The target was a plastid lipid-associated protein/fibrillin conserved domain-containing protein from Prochlorococcus marinus.

Target sequence: MIKLSEFESAVDIPNQFERLMGVWELRWSSSKSPVLNYSPLLNNFQILDLDKSRALNFLSPKGFLGKLLSTNILAKLDIIDQKRINVTFEKAGIIGPQVFGKNMVFLSEIKTAQTGWLDTTVLTDKLRVCRGYKGTTFALLKREDLLIADFFNPINN

Starting binder sequence: SLSKELKKAASLAGKLIKMAKKAFKDFDDDDFDDDDFDDDDDAEEYLKLATQLVKSLIKIIDLLNQ

The predicted pose of the binder on its target:
């Protein structure tokens, strides 16, 4: 069995932008609280748009209800070294139903903005494992069927 | 009334945002990591609140079109 340290030493984010950039579905976390860890009822995505140094944490119901509403947390990304990305949370809010072809957007600045980080321990074409600054491990699968622009376009109009 | 519905939507949105911050706790404010919330029904609670917020937003749209 390949040890985690061998995967971690292979992580080199500055040279792996195309592998890292995209839509990542949260499949598992080591959080002792099972709240929104993984659920067949919800979409739980991390969208990494490295070209613009930004990320979006996206939570919505699966199915039609999720087309009408999502909860979004916007962050700035700063690549620190081969495995660490600093994450600064900037805005949080709701993307609601469309009115005349445009989504209702209710985003506001996070008043107590705080910088954390993610240390990437596994990065393949499809699997991403990372540790947050509070010690939680996240395992994510890449959703190649989903486009970064589809998540950001409703926000940036 | 529109004012009452706007307050309801704001309250529901706040609850949904708080739940999302808990789901991404190592990306977010430490204040949400110390929550002793331990409800196995959190995904279903999110759906319930999301349904209520969608209904509220649709009602707001209807009121604005009067």
């Amino acid at each position: 069995m390949i040890k985690l340290s061998e995967f971690e030493s292979a992580v080199d984010i500055p040279n792996q932008f195309e592998r890292l950039m995209g839509v990542w579905e949260l499949r598992w976390s080591s959080s002792k609280s099972p709240v929104l860890n993984y659920s067949p009822l919800l979409n739980n995505f991390q969208i990494l748009d490295l070209d613009k140094s930004r990320a979006l944490n996206f939570l919505s119901p699966k199915g039609f209800l999720g087309k009408l509403l999502s909860t979004n947390i916007l962050a700035k990304l700063d690549i620190i070294d081969q495995k660490r990305i600093n994450v600064t949370f900037e805005k949080a809010g709701i993307i609601g139903p469309q009115v005349f072809g445009k989504n209702m957007v209710f985003l506001s600045e996070i008043k107590t903005a705080q910088t954390g980080w993610l240390d990437t321990t596994v990065l393949t074409d499809k699997l991403r494992v990372c540790r947050g600054y509070k010690g939680t491990t996240f395992a994510l699968l890449k959703r190649e069927d989903l486009l970064i622009a589809d998540f950001f376009n409703p926000i940036n109009n | 009334s529109l004012s009452k519905e706007l307050k309801k939507a704001a309250s529901l949105a706040g609850k949904l945002i708080k739940m999302a911050k808990k789901a991404f706790k190592d990306f977010d404010d430490d204040d949400f990591d110390d929550d002793d919330f331990d409800d196995d029904d959190d995904a279903e609670e999110y759906l319930k609140l999301a349904t209520q917020l969608v209904k509220s937003l649709i009602k707001i749209i209807d009121l604005l079109n009067q």

All structures and binding effects described here were predicted by computation, and none was measured.

In the first trial, p.Asp31Glu with p.Tyr46Phe appeared detrimental to predicted binding relative to the template (the best design so far, here the starting binder). The binder's Tyr46, on its second helix, had rested against target Leu42, Leu59, Ser60, Pro61 and Thr71, hydrogen bonding to the Leu59 backbone and to Thr71. Loop residue Asp31 had no steady contact. The variant could not be placed reliably on the target, plausibly because phenylalanine keeps the ring but lacks the hydrogen-bonding hydroxyl.

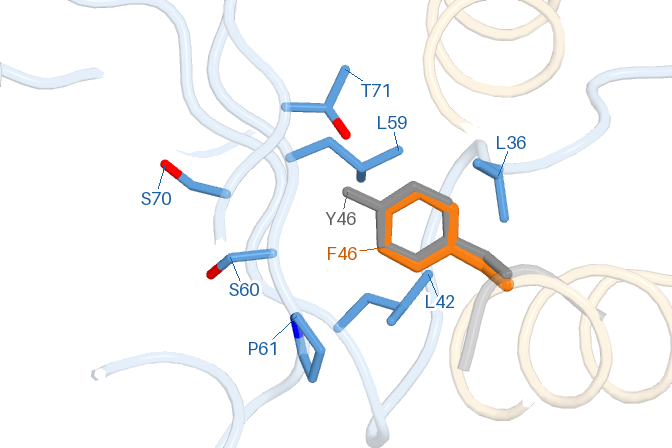
Close-up of p.Tyr46Phe with target Leu42, Leu59, Pro61 and Thr71, showing the old side chain in gray, the new one in orange and target residues in blue. Dashes in these pictures mark polar contacts in a single prediction; the text counts only contacts that most of the models share.

The next trial paired p.Phe27Ile with p.Tyr46Phe, and the model flagged it as probably looser than the template. Phe27, in the binder's loop, had lain against target Val87, Phe89 and Leu118. No dependable binding mode emerged. Isoleucine might cover that greasy patch less well, but the missing Tyr46 hydroxyl was the feature shared with the previous trial.

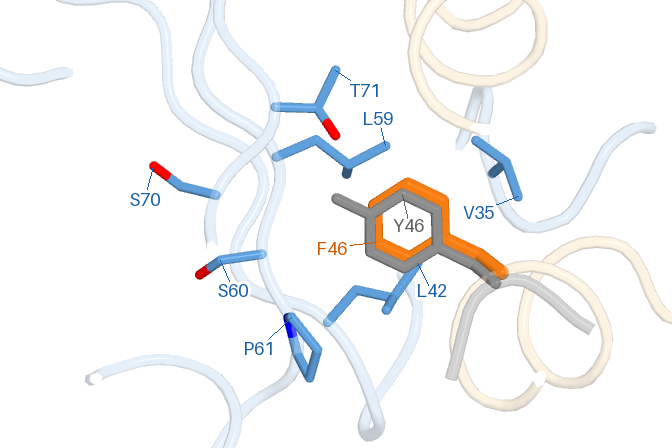
Close-up of p.Tyr46Phe with target Leu59, Ser60, Pro61 and Thr71.

What p.Ala20Asp and p.Asp31Glu did to predicted binding was weaken it greatly. Ala20, on the binder's first helix, had sat against target Thr71, and the variant's placement was uncertain. Forcing a carboxylate into a space occupied by a methyl group costs both room and hydration, so I suspect that more than the conservative loop mutation.

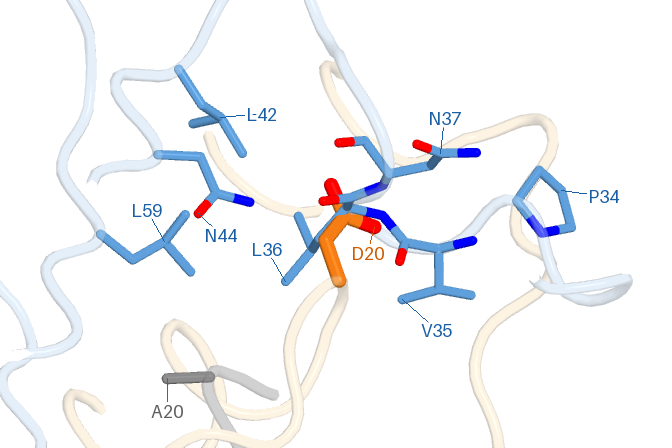
Close-up of p.Ala20Asp, with the variant laid onto the earlier design's pose, showing target Leu36, Leu42, Asn44 and Leu59.

Basically, p.Lys21Gly plus p.Tyr46Asn pushed predicted binding far downward. The binder's Lys21 had leaned on target Ile73 from the first helix. Glycine removes that side chain and tends to destabilize helices, while asparagine is probably too short to replace tyrosine's ring and hydroxyl. The model found no convincing complex, and either mutation could have been responsible.

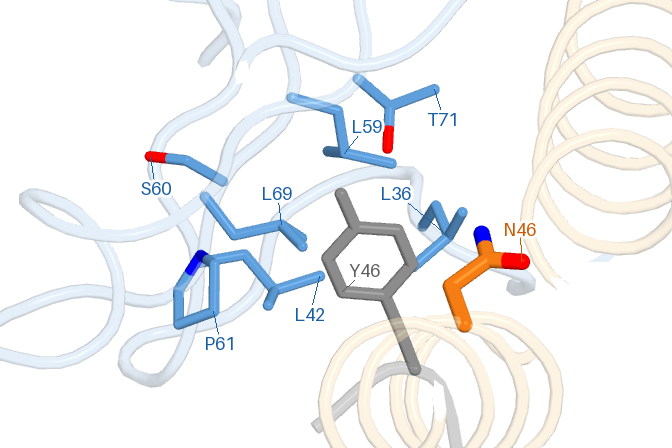
Close-up of p.Tyr46Asn, with the variant laid onto the earlier design's pose, showing target Leu42, Leu59, Pro61 and Thr71.

With p.Phe37Leu and p.Leu53Arg installed, the design was predicted to be a much inferior binder. Its loop residue Phe37 had only grazed target Ser33, whereas Leu53, on the second helix, had nestled against target Leu69 and Ile94. Those hydrocarbon side chains offer nothing to balance arginine's charge, a likely reason the variant had no well-defined pose.

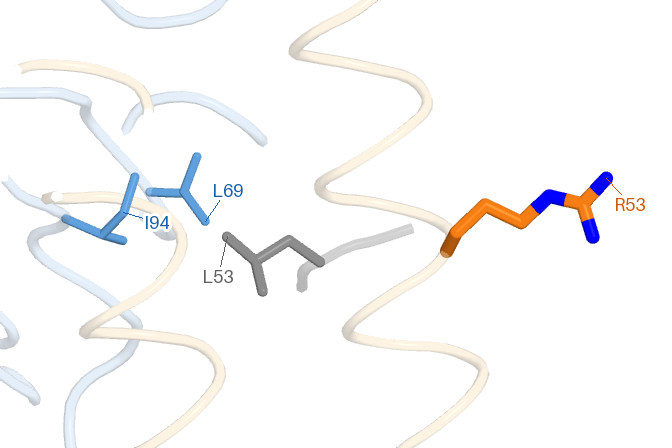
Close-up of p.Leu53Arg, with the variant laid onto the earlier design's pose, showing target Leu69 and Ile94.

Predicted binding strength for the p.Lys21Ala, p.Asp38Val variant seemed lower than for the template. The binder's Asp38 had no lasting contact, and the variant's position was unresolved. Alanine suits a helix, so the cost may have been losing the lysine's long hydrocarbon stem against target Ile73, although an effect of valine on the loop could not be excluded.

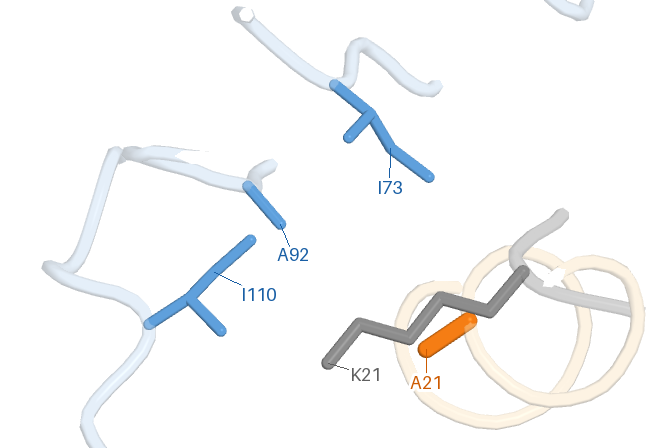
Close-up of p.Lys21Ala with target Ile73, Ala92 and Ile110.

Together, p.Phe27Ile and p.Asp29Lys appeared inconsequential for predicted binding, and the template was kept. The binder's Ile27 held none of phenylalanine's contacts with target Val87, Phe89 and Leu118. Its loop position 29 traded a glancing contact with target Gln114 for one with Lys134, and its Ala13 settled against target Ile94. Phe27 therefore looked dispensable, unless these small changes had compensated for it.

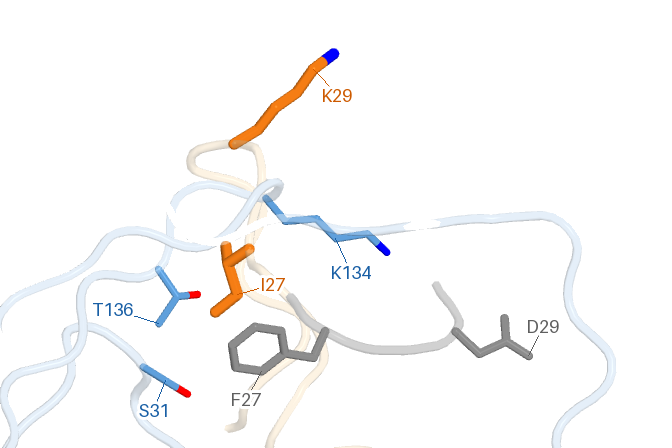
Close-up of p.Phe27Ile and p.Asp29Lys, with the old binder laid onto the new pose, showing target Ser31, Lys134 and Thr136.

The combination of p.Asp26His and p.Tyr46Ser was flagged as probably far looser than the template in the model. Asp26, in the binder's loop, had met target Gly132, Lys134 and Thr136, hydrogen bonding to both the backbone and side chain of Thr136. Histidine changes the shape and removes the negative charge, while serine carries its hydroxyl much closer to the backbone than tyrosine does. Two sets of hydrogen bonds were thus at risk, and no trustworthy pose resulted.

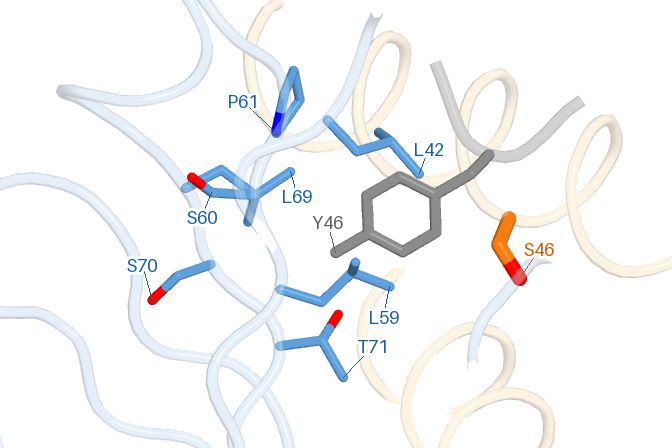
Close-up of p.Tyr46Ser with target Leu42, Leu59, Pro61 and Thr71.

The predicted effect of p.Ala23Val with p.Tyr46Leu was to weaken binding sharply, leaving the docking uncertain. The binder's Ala23 had touched target Leu36 from the first helix, where a branched valine might crowd the interface. Leucine at binder position 46 is hydrophobic but offers neither a flat ring nor a hydroxyl, which suggested that greasiness alone was insufficient there.

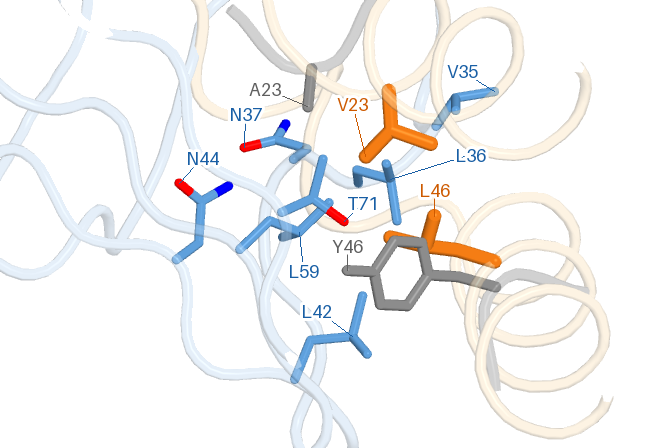
Close-up of p.Tyr46Leu and p.Ala23Val, with the variant laid onto the earlier design's pose, showing target Leu36, Leu42, Leu59 and Thr71.

In short, p.Phe27Leu and p.Asp30Tyr pushed computed binding downward, with no reliable complex. The binder's Asp30 had made no steady contact, and an earlier variant had given up the Phe27 contacts with target Val87, Phe89 and Leu118 at no net predicted cost. The contacts did not explain this result.

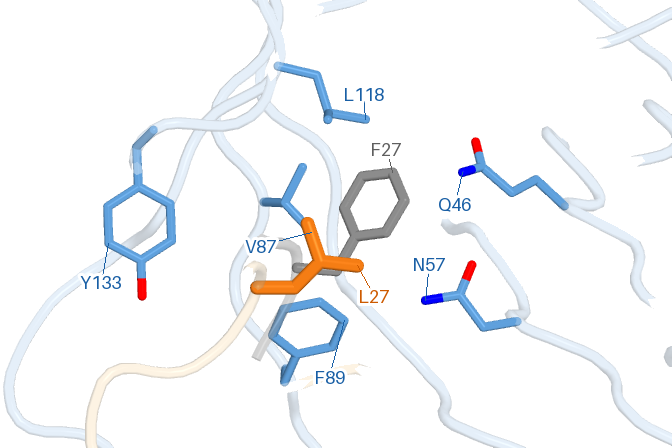
Close-up of p.Phe27Leu with target Val87, Phe89 and Leu118.

Carrying p.Ile17Ala and p.Phe37Leu, the binder was expected to prove far inferior. Its Ile17 had reached from the first helix to target Ala92 and Gly93, small residues that leave room for a larger partner. Alanine might leave a gap there. However, the pose was undetermined, and p.Phe37Leu had now appeared in two large predicted losses, so it could not be cleared.

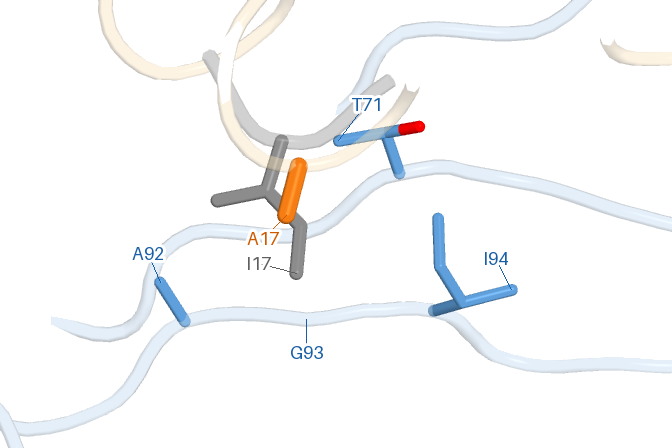
Close-up of p.Ile17Ala with target Ala92, Gly93 and Ile94.

Modelled binding for the p.Phe24Tyr, p.Tyr46Phe variant seemed weaker than for the template. Phe24, on the binder's first helix, had fitted against target Asn44, Asn57 and Ile73. An added hydroxyl might find a partner among those asparagines or simply crowd them, and with no credible pose I could not tell. All the p.Tyr46Phe variants had fallen back similarly despite different companion mutations, again pointing to that lost hydroxyl.

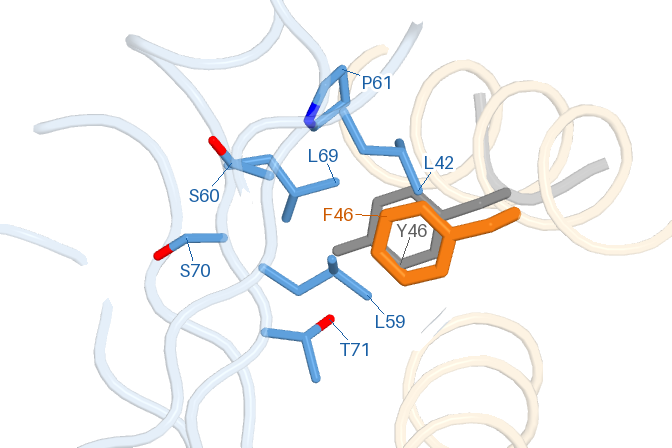
Close-up of p.Tyr46Phe with target Leu59, Ser60, Pro61 and Thr71.

The pair p.Leu16Ala and p.Asp30Glu appeared highly detrimental to predicted binding, and the model could not settle on a complex. The binder's Leu16 had covered target Ile94 from the first helix, while Asp30 had no regular partner. Trimming leucine to a methyl group probably removed useful hydrophobic contact, making it the likelier cause.

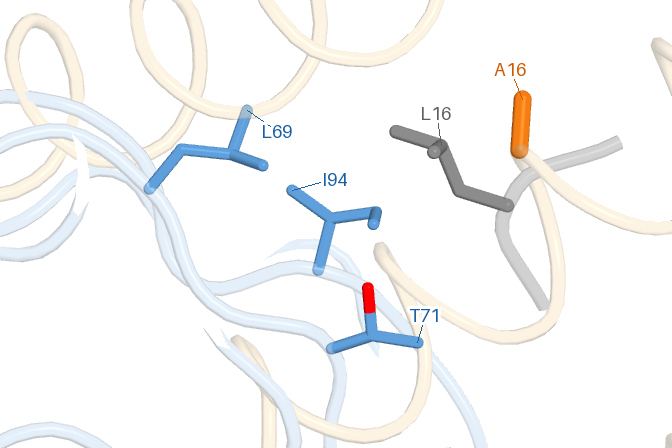
Close-up of p.Leu16Ala, with the variant laid onto the earlier design's pose, showing target Leu69, Thr71 and Ile94.

The prediction flagged p.Leu53Met with p.Ile61Ser as probably much looser than the template. Along the binder's second helix, Leu53 had engaged target Leu69 and Ile94, and Ile61 had engaged target Val99 and Met104. Methionine stays nonpolar but is more flexible, and serine is small and polar. Either could have loosened this hydrophobic stretch, and no firm pose was available to separate them.

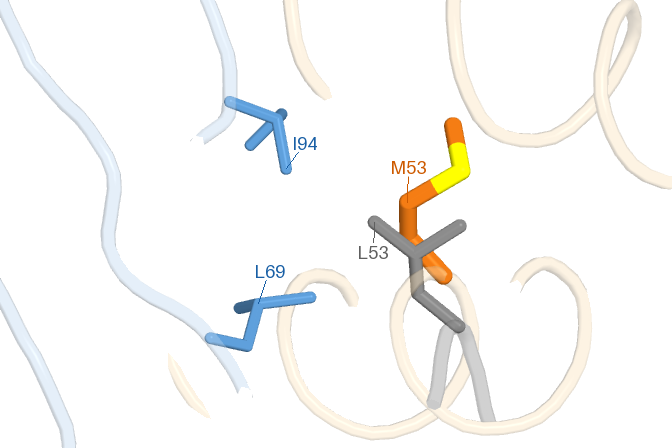
Close-up of p.Leu53Met, with the variant laid onto the earlier design's pose, showing target Leu69 and Ile94.

What p.Asp40Leu and p.Ala43Gly did in the model was weaken binding. The binder's loop residue Asp40 had only brushed target Pro34, while Ala43 had rested on target Leu42. The variant's placement was doubtful. Glycine removes that methyl contact and could fray the beginning of the second helix, as could losing an aspartate just ahead of it.

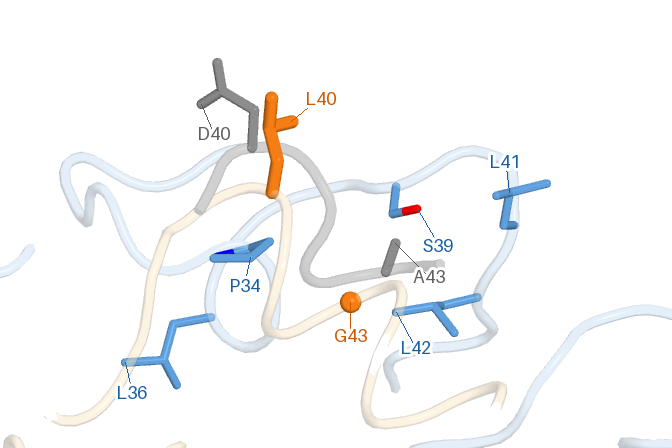
Close-up of p.Ala43Gly and p.Asp40Leu with target Pro34, Leu41 and Leu42.

Put simply, p.Lys25Met with p.Leu47Val pushed predicted binding strongly upward, and this variant became the template. The binder's loop residue Lys25 had only skimmed target Ser31, Lys134 and Thr136. Met25 instead lay against target Ile73, Phe89 and Ile110, and its backbone hydrogen bonded to target Tyr133. A flexible, uncharged side chain suits such a hydrophobic cluster, and it apparently took over Phe89 from binder Phe27, which now met target Gln114.

On the second helix, Leu47 had pressed against target Leu41, Leu42 and Pro61, whereas Val47 touched these and Leu65 only lightly. Binder Phe24 also gained target Phe58, and binder Ala50 gained target Pro61. Methionine offered the more obvious explanation, but the smaller valine may have helped the helix settle, and neither was tested alone.

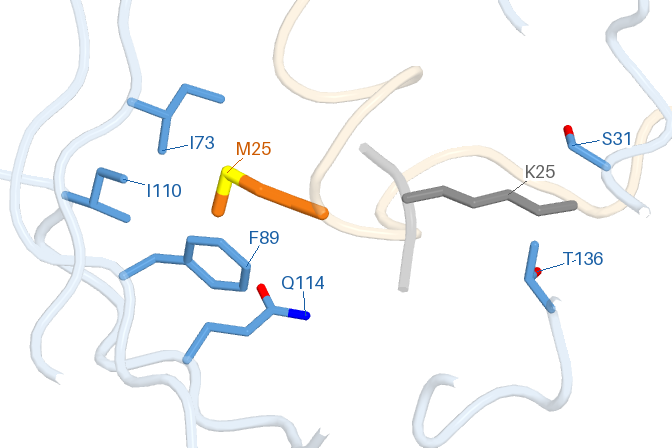
Close-up of p.Lys25Met with target Ile73, Phe89, Ile110 and Gln114.

With p.Ala13Met and p.Phe24Gln added to the new template, the binder was predicted to be far inferior. Its Ala13 had made only slight contact with target Ile94 from the first helix, but Phe24 had spanned target Asn44, Asn57, Phe58, Leu59 and Ile73. No secure pose remained. Glutamine could in principle pair with the asparagines, but probably could not replace the ring's broad nonpolar face.

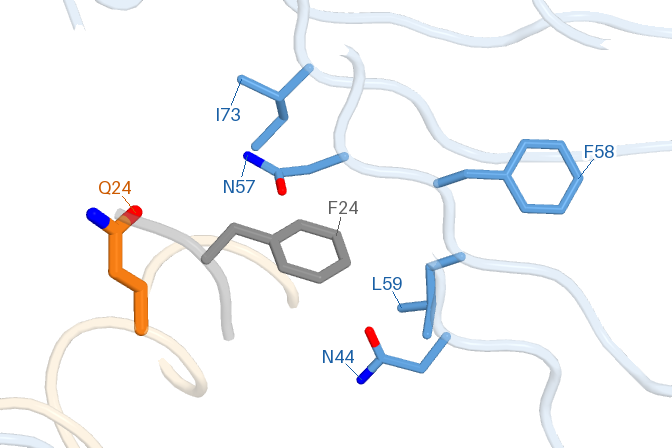
Close-up of p.Phe24Gln, with the variant laid onto the earlier design's pose, showing target Asn44, Asn57, Phe58, Leu59 and Ile73.

Computed binding strength for the p.Asp31Glu, p.Ala50Glu variant seemed lower than for the template. Binder position 31 still had no steady contact. On the second helix, Ala50 had met only target Pro61, while Glu50 also reached Leu65 and Leu69. Binder Val47 closed on Pro61, but binder Val54 lost target Leu65 and binder Leu57 lost target Pro97. I read this as a charged side chain wedging into a nonpolar site and disturbing its neighbors.

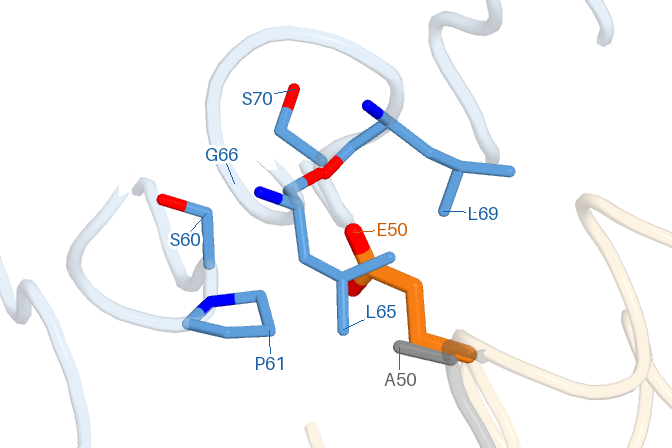
Close-up of p.Ala50Glu with target Pro61, Leu65 and Leu69.

Combining p.Ala13Met with p.Ile17Val appeared beneficial to predicted binding, and both were carried forward. Where the binder's Ala13 had just grazed target Ile94, Met13 sat against both Ile94 and Phe106. Binder Val17 kept isoleucine's contacts with target Gly93 and Ile94, while binder Phe27 lost target Gln114. The longer methionine plausibly covered more hydrophobic surface, perhaps helped by the smaller valine one turn away. This also suggested that p.Phe24Gln had caused the earlier setback involving p.Ala13Met.

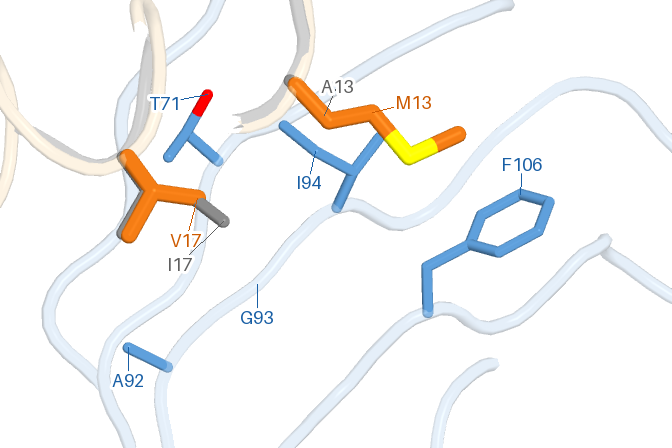
Close-up of p.Ile17Val and p.Ala13Met with target Gly93, Ile94 and Phe106.

That variant was the best overall, carrying p.Ala13Met, p.Ile17Val, p.Lys25Met and p.Leu47Val. It had a confidently modelled interface and was predicted to bind far better than the starting design.

Final binder sequence: SLSKELKKAASLMGKLVKMAKKAFMDFDDDDFDDDDFDDDDDAEEYVKLATQLVKSLIKIIDLLNQ

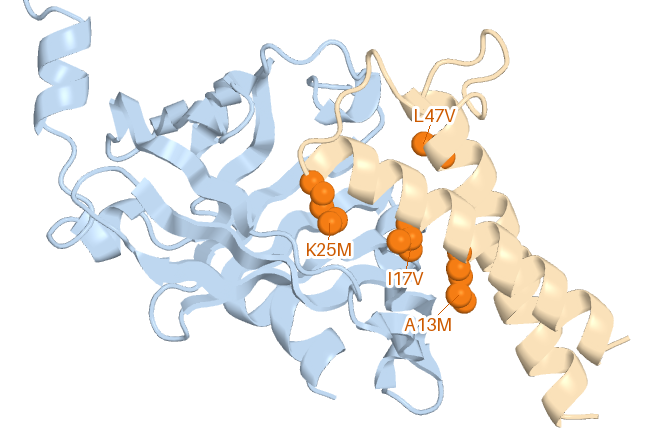
The whole final complex, with the target in pale blue, the binder in pale orange and side chains that differ from the start as orange spheres.

The predictions favored a largely hydrophobic interface with a few well-placed hydrogen bonds. Binder Tyr46 had the strongest support, with its ring against target Leu42 and Leu59 through Pro61 and hydrogen bonds to Leu59 and Thr71. They also favored keeping binder Phe24 against target Phe58, Leu59 and Ile73, and Asp26 hydrogen bonding near target Lys134. Both improvements included a methionine reaching hydrophobic surface, from binder position 25 to target Ile73, Phe89 and Ile110, and from position 13 to target Ile94 and Phe106. Each came with a valine, at 47 and 17 respectively.

Elsewhere on the binder, the predictions favored medium or large aliphatic side chains at 16, 17, 53 and 61, alanine at the close contacts 20, 23, 43 and 50, and a long side chain at 21. Val54 and Leu57 completed the hydrophobic face but were never varied. The changes to avoid were charges at 20, 50 or 53, glycine in the helices, cutting hydrophobic contacts down to alanine or serine, and any of the tested replacements for Tyr46. Since every trial changed two residues, these preferences for individual positions remain inferences.